Interviewer: The target is a porin family protein from Alkalicaulis satelles.

Target sequence: MKMLLSASAAMAVLSGGAYAQISQAYVGLGGSRVDADDVNLNAFNVRLGADLNEFFAIEGEGLIGVGDDTAGGVKVKLNYGVAGFVRARAPLGDGFSVHARAGFGWLEAEATAGGMTMSEDESGFGYGAGAEWMFAGPNGLRFDYTRYNMFDDINVWTVSYVRRF

Starting nanobody: QVQLVESGGGLVQAGGSLRLSCAASGFPIALFDTHWYRQAPGKEREWVAAIRFIGGKTHYADSVKGRFTISRDNAKNTVYLQMNSLKPEDTAVYYCNVQSFGRSRNRPNYWGQGTQVTVSA

The predicted pose of the binder on its target:
């Protein structure tokens, strides 16, 4: 198939702040804060996405926990998370857009108390909203708030660098 | 040995208060979600309240909301159920149950023996 031959040309056309959004794929790298009641955890965020059209995309996202937190005598650590989403985006001009997304996530966490460590995983519905600013050609910043219905609800705040191809 | 021991039940008049205790031995209760259930004679066992292992987030059945308070003391390895404004309908055997904090395939699930609460009219 000859579709791959056009990808480099499409990326070269995408310049300046007012992109035509002809890219078919994007990646993101960033950091997330995962909040569950009195526990606040940090994670690296990795994202892969594919545009279905100008307004909709599918994307996968991974979280890799960094550090731990203690609440009520319990030390908690996020091991990993993965999620898949459908994303709907609305452009606002000048490289800015806002979006909402919905999907499912799977997280594994560890808890330690009294010298005993247990790990558990859970999956659940996830949904959120965010904004993206493509400030330099195929490069941008993205902010997300995501809520997951797991572990009695968690909130995830993400800042990521975005690269479109 | 893993054990849960409920205590604090008894006979009380309507409008009165009782505090139930669920003391754990052999494991740290802080690593588990703790639930209270109750079973009245001739009825099915009914969920009453829960406290999550992280942060102490609490949940209550509609029938007890505003009257019962669940709490946890990790230093004493004990979960409490403070029951206020008791009604004769609250008469039951109250059971403490601990479950692991996730929904994993091998979630530990332990029950106490129960403590009788009787509320006289």
């Amino acid at each position: 198939m000859k579709m791959l031959l056009s990808a480099s040309a499409a990326m070269a056309v995408l310049s300046g702040g007012a992109y035509a959004q002809i890219s078919q794929a994007y990646v993101g790298l960033g950091g997330s804060r995962v909040d569950a009641d009195d526990v606040n955890l940090n994670a690296f965020n990795v994202r892969l996405g594919a545009d279905l059209n100008e307004f909709f995309a599918i994307e996968g996202e991974g979280l890799i926990g960094v550090g731990d937190d203690t609440a009520g005598g319990v030390k908690v650590k996020l091991n990993y998370g993965v999620a898949g989403f459908v994303r709907a985006r609305a452009p606002l001009g000048d490289g800015f857009s806002v979006h909402a997304r919905a999907g499912f996530g799977w997280l594994e966490a560890e808890a330690t108390a009294g010298g005993m460590t247990m790990s558990e995983d859970e999956s659940g519905f996830g949904y959120g909203a965010g904004a993206e600013w493509m400030f330099a050609g195929p490069n941008g910043l993205r902010f997300d708030y995501t809520r997951y219905n797991m572990f009695d609800d968690i909130n995830v705040w993400t800042v990521s660098y975005v690269r479109r191809f | 040995q893993v054990q849960l021991v409920e205590s604090g039940g008894g006979l009380v008049q309507a409008g009165g208060s009782l505090r139930l205790s669920c003391a754990a031995s052999g494991f740290p209760i802080a690593l588990f979600d703790t639930h209270w259930y109750r079973q009245a004679p001739g009825k099915e066992r009914e969920w009453v309240a829960a406290i999550r292992f992280i942060g102490g987030k609490t949940h209550y059945a509609d029938s007890v909301k505003g009257r019962f308070t669940i709490s946890r003391d990790n230093a004493k390895n004990t979960v409490y159920l403070q029951m206020n404004s008791l009604k004769p309908e609250d008469t039951a055997v109250y059971y403490c149950n601990v479950q692991s904090f996730g929904r994993s395939r091998n979630r530990p699930n332990y029950w106490g023996q129960g403590t009788q609460v009787t509320v006289s009219a």

Designer: All structures and binding outcomes here are computed predictions, with nothing measured experimentally.

Interviewer: The first candidate is Arg52Tyr, numbering sequentially along the chain. The binder's Arg52, in CDR2, rests against target Asp152. Would dropping this replacement mean missing a better binder?

Designer: No, predicted binding is about the same. Tyrosine also rests on Asp152. Binder Lys57 loses its salt bridge there, while binder Arg103 gains a backbone hydrogen bond to target Glu122, perhaps compensating. The starting design remains the current lead.

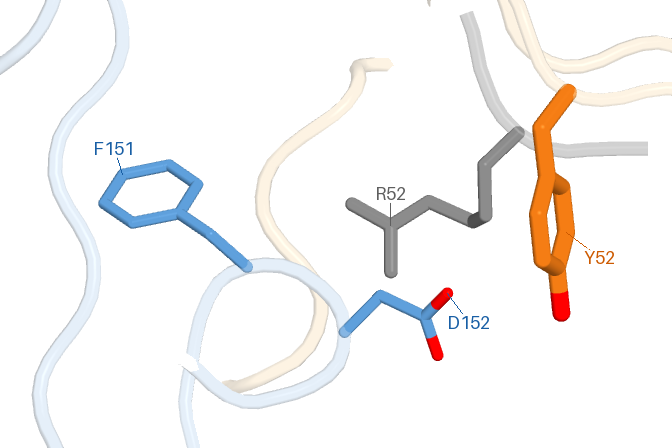
Arg52Tyr near target Phe151 and Asp152, with the old side chain gray, the new one orange and target residues blue. Throughout, dashed lines are the polar contacts of just the one model drawn; only those that persist from model to model count as bonds in the text.

Interviewer: Arg105Lys changes a CDR3 residue that forms a salt bridge with target Asp121. Is the effect enhancing, neutral or detrimental?

Designer: Neutral, as modelled. Lysine keeps the charge, but the pose is too uncertain to say whether the bridge survives.

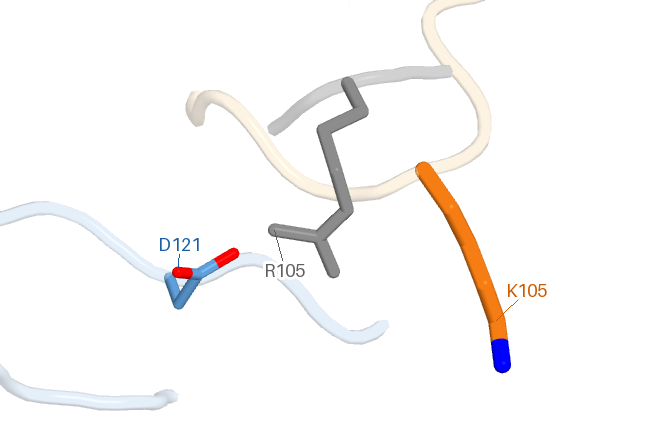
Arg105Lys beside target Asp121.

Interviewer: Ser104, in CDR3, hydrogen-bonds to target Glu120. Is binding preserved with Ser104Lys?

Designer: Essentially, the prediction says. Lysine might seem suited to this acidic strand, but no reliable placement emerges to show a partner for it.

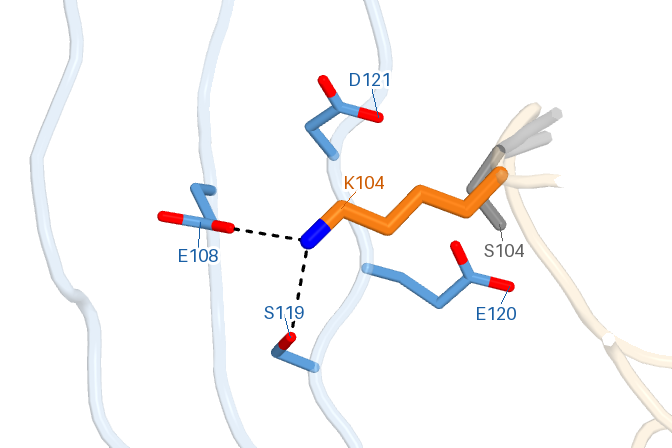
Ser104Lys with target Glu108, Glu120 and Asp121.

Interviewer: Arg103, also in CDR3, only grazes target Asp121 and Glu122. Would I lose anything by skipping Arg103Ser?

Designer: No, it is expected to bind about equally. Its pose is unresolved, though the arginine probably contributes little at this stage.

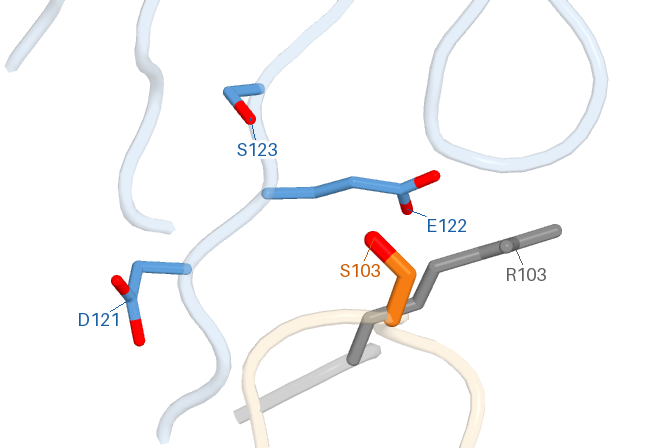
Arg103Ser near target Asp121, Glu122 and Ser123.

Interviewer: Back to the binder's Arg52, against target Asp152. How would you classify Arg52Thr?

Designer: Computationally neutral. Threonine hardly reaches Asp152. With tyrosine tolerated too, neither charge nor bulk seems essential here in the current lead.

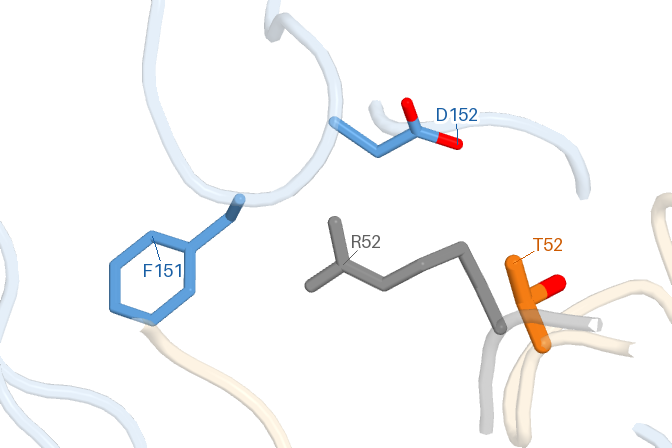
Arg52Thr beside target Phe151 and Asp152.

Interviewer: Pro28, in CDR1, lies against target Ala113 and Met116. Does binding hold with Pro28Asn?

Designer: Yes, at about the same predicted level. Asparagine hydrogen-bonds to the Ala113 backbone, which may offset the lost nonpolar packing.

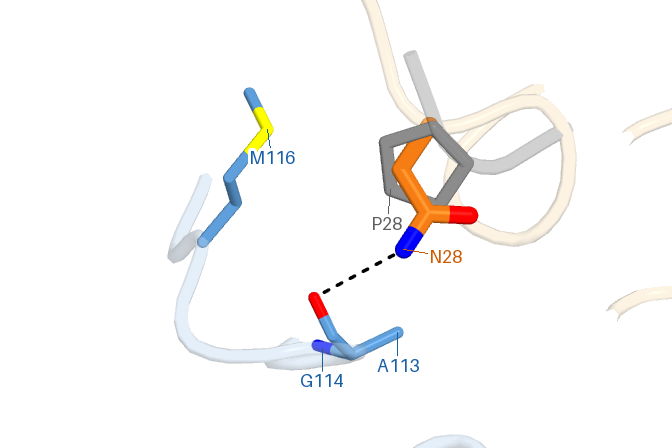
Pro28Asn with target Ala113, Gly114 and Met116.

Interviewer: Leu31, in CDR1, nestles against target Ala111, Thr112, Ala113, Met116 and Met118. I'm tempted to drop Leu31Ser. Would I miss a better binder?

Designer: No, drop it; predicted binding declines. There is no dependable pose, but a small polar serine probably cannot cover that largely nonpolar patch.

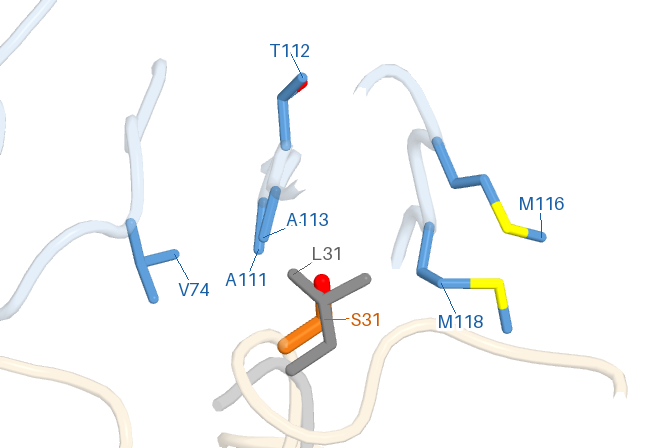
Leu31Ser amid target Ala111, Ala113, Met116 and Met118.

Interviewer: Gly102, in CDR3, brushes target Glu120, Asp121, Glu122 and Phe151. Does Gly102Leu help, hurt or do neither?

Designer: It hurts in the model, and the pose is uncertain. Leucine may crowd the acidic strand, or the loop may need glycine's backbone freedom.

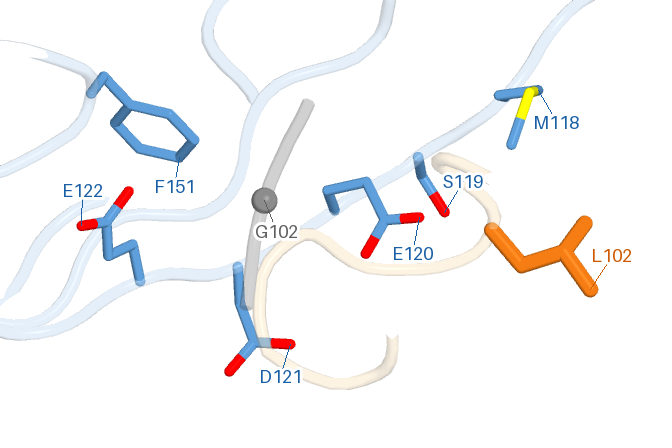
Gly102Leu laid onto the earlier design's pose, near target Glu120, Asp121, Glu122 and Phe151.

Interviewer: Ile54, in CDR2, contacts target Val39 and Val76. Is binding preserved with Ile54Pro?

Designer: Preserved and improved, by prediction, so this becomes the current lead. Proline sits against target Asp38, Val74 and Val76. Binder Gly55 gains a backbone hydrogen bond to Asp38, and framework Arg72 bonds to the backbone of target Gly72. The ring may set the loop in a favorable shape, outweighing the loss of binder Leu31's contact with Met116 and Lys57's bridge to Asp152.

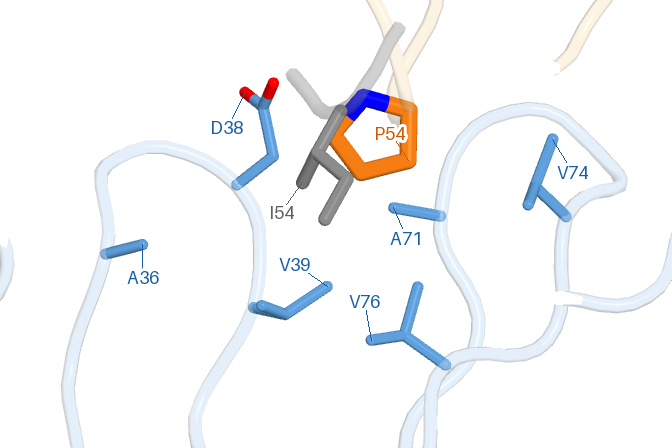
Ile54Pro with target Asp38, Val39, Val74 and Val76.

Interviewer: The binder's Leu31 now touches target Ala111, Ala113 and Met118. Would leaving out Leu31Ile cost me anything?

Designer: No, computed binding falls. Isoleucine touches target Val74, Ala111, Met116 and Met118, and CDR2's contacts shift. Binder Pro54 trades Asp38 and Val74 for Val39, and Arg52 loses a salt bridge to Asp152, despite new contacts from binder Phe53 and Lys57. Branching near the backbone may change how the binder sits.

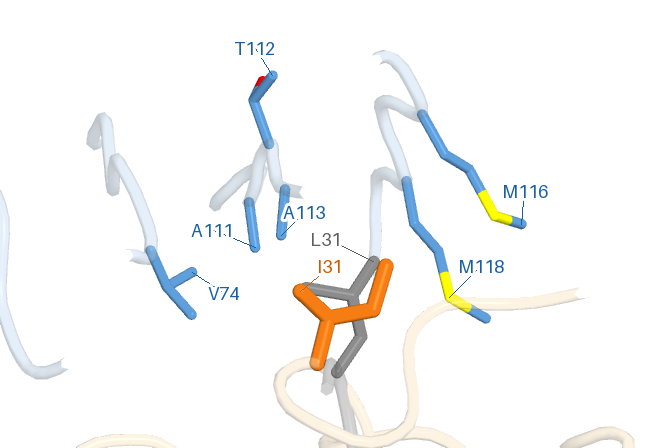
Leu31Ile among target Val74, Ala111, Met116 and Met118.

Interviewer: And Leu31Arg, replacing that same leucine on target Ala111, Ala113 and Met118: enhancing, neutral or detrimental?

Designer: Detrimental, the model suggests, with no trustworthy pose. A long, charged side chain probably suits this greasy surface poorly.

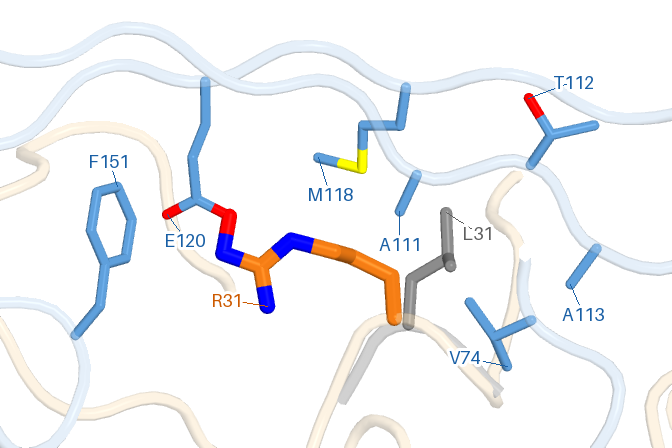
Leu31Arg near target Ala111, Met118, Glu120 and Phe151.

Interviewer: In the current lead, binder Ser104 just skims target Glu122 and Ser123. Does binding survive Ser104Ala?

Designer: Yes, essentially unchanged in the prediction. Alanine rests on Glu122 and hydrogen-bonds to it through the backbone, so the hydroxyl looks dispensable. Serine stays.

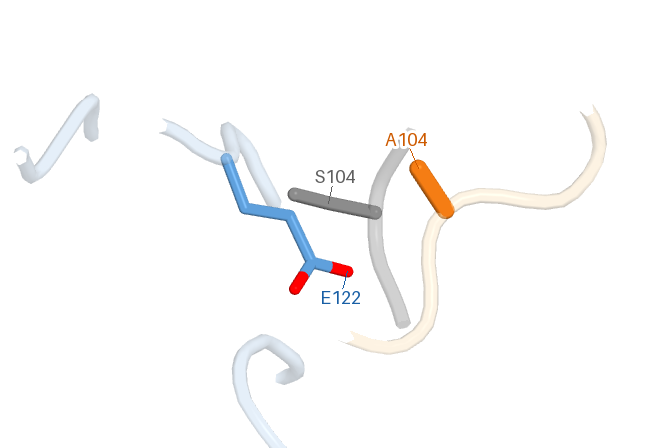
Ser104Ala beside target Glu122, with the old binder laid onto the new pose.

Interviewer: Binder Pro28 now touches target Met116. If I drop Pro28Ala, do I miss a better binder?

Designer: Yes, keep it; it is predicted to bind better and joins Pro54 in the current lead. Alanine retains the Met116 contact. The gains appear in CDR3, where Phe101 meets target Met118 and Arg107 forms a salt bridge with target Glu120. Removing the ring may let the binder settle differently, but asparagine gave no gain earlier, so that is tentative.

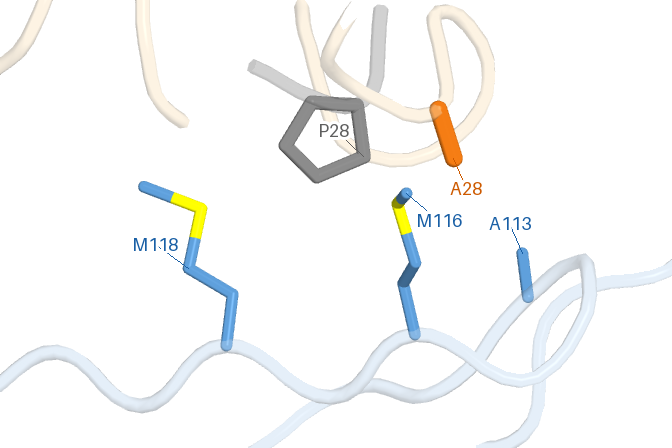
Pro28Ala with target Ala113, Met116 and Met118.

Interviewer: Phe27, in CDR1, makes only glancing contact with target Met116. Which class does Phe27Ile fall into?

Designer: Predicted neutral. Isoleucine's contact is equally faint, suggesting this position is peripheral.

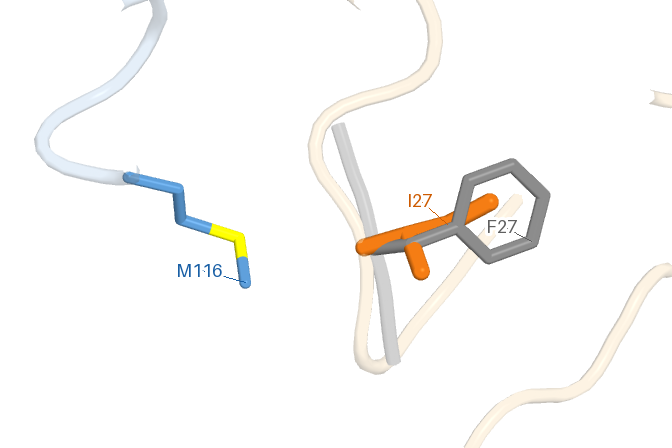
Phe27Ile near target Met116.

Interviewer: This candidate combines Ala30Ile and Arg103Asn. Binder Ala30 grazes target Val74 and Ala113, while Arg103 now forms a salt bridge with target Glu122. Is binding preserved?

Designer: No, predicted binding is greatly reduced, and the pose is unreliable. Isoleucine may crowd CDR1, and asparagine cannot form a salt bridge, but their effects cannot be separated.

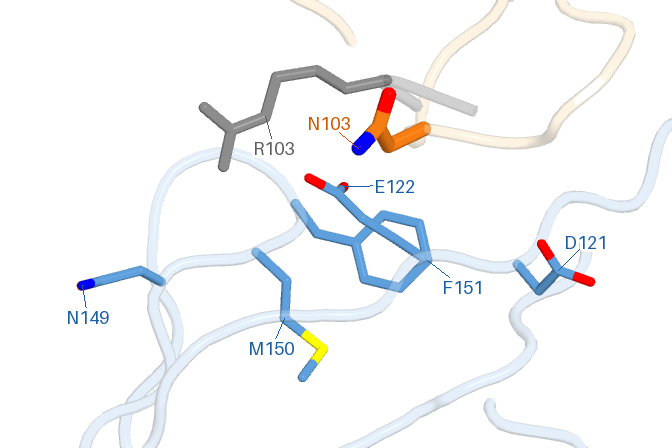
Arg103Asn near target Asp121, Glu122 and Phe151.

Interviewer: Leu31Tyr comes with Gly55Glu. Binder Leu31 covers target Ala111 through Ala113 and both Met116 and Met118, and Gly55's backbone bonds to target Asp38. Would dropping the pair lose a better binder?

Designer: No, modelled binding falls sharply, with no settled pose. Tyrosine could be too bulky, and glutamate could repel Asp38 or strain the turn. Either or both may be responsible.

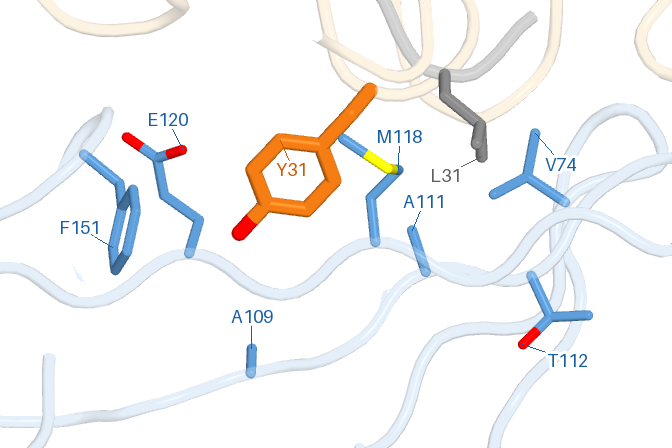
Leu31Tyr among target Val74, Ala111, Met118 and Phe151.

Interviewer: Now Asp33Tyr with Phe101Trp. Asp33, in CDR1, has no steady target contact, and Phe101, in CDR3, lies on target Ala111, Met118, Glu120 and Phe151. How do you classify the pair?

Designer: Enhancing, by prediction, and both enter the current lead. Tyr33 hydrogen-bonds to target Asp152. Trp101 exchanges Ala111 for target Ala109 and Glu110 and keeps the rest, while binder Phe53 loses target Val74. A broader ring and one less negative charge facing an acidic surface could both help, so neither gets sole credit.

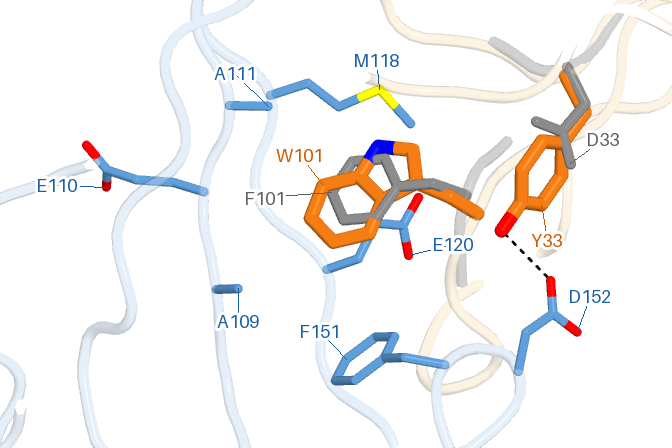
Phe101Trp and Asp33Tyr with target Ala109, Glu110, Met118, Glu120, Phe151 and Asp152.

Interviewer: Asn109, in CDR3, makes no lasting contact with the target. Is binding preserved with Asn109Asp?

Designer: Preserved and improved in the model, making this the current lead. Aspartate has no steady contact either. Binder Phe53 regains target Val74, and Arg103 gains a backbone hydrogen bond to Glu120 and rests on Asp121, while Ser104 loses its bond to the Asp121 backbone. The effect may run through CDR3's shape, but the contacts do not establish why.

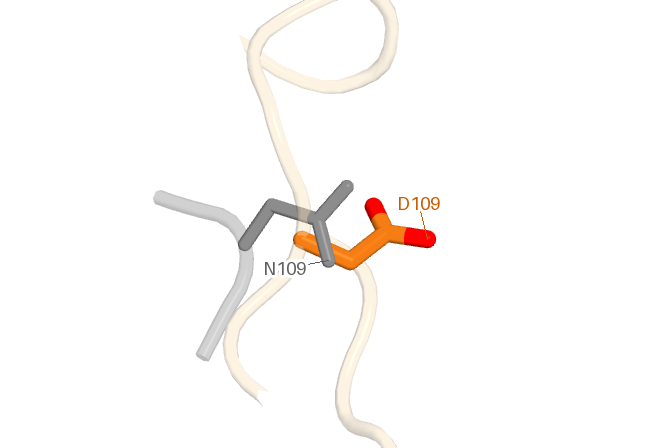
Asn109Asp, with no target residue close enough to be drawn.

Interviewer: Which design comes out best overall?

Designer: That one, carrying Pro28Ala, Asp33Tyr, Ile54Pro, Phe101Trp and Asn109Asp. It is predicted to bind far better than the start, with a confidently modelled interface.

Final sequence: QVQLVESGGGLVQAGGSLRLSCAASGFAIALFYTHWYRQAPGKEREWVAAIRFPGGKTHYADSVKGRFTISRDNAKNTVYLQMNSLKPEDTAVYYCNVQSWGRSRNRPDYWGQGTQVTVSA

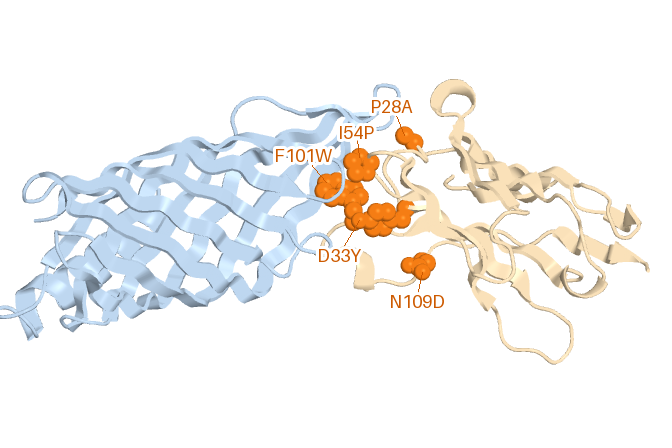
The whole final complex, target pale blue and binder pale orange, with side chains that differ from the start as orange spheres.

Interviewer: What does this target want from a binder?

Designer: The predictions favor nonpolar cover for the target's Ala111, Ala113, Met116 and Met118. Binder Leu31 is central, flanked by a small Ala28 and aromatic Phe32. They also favor a broad aromatic at binder position 101, reaching target Met118 and Phe151, though tryptophan's gain comes only together with Tyr33, whose bond to Asp152 is not evident in the final model.

In CDR2, they favor Phe53 and Pro54 against the target's valines, with Gly55's backbone bonding to Asp38, while framework Arg72 and Asn74 hold the backbone of target Gly72. The target's acidic residues take polar partners: binder Ser100 and Ser104 at Glu120, Arg103 at Asp121, Arg52 at Asp37 and Asp152, and Arg105 at Asp152. Several of these tolerate replacement in earlier designs, and Asp109 seems to help indirectly.

The predictions argue against replacing binder Leu31, even with isoleucine, against leucine at 102, and against the pairs Ala30Ile with Arg103Asn and Leu31Tyr with Gly55Glu.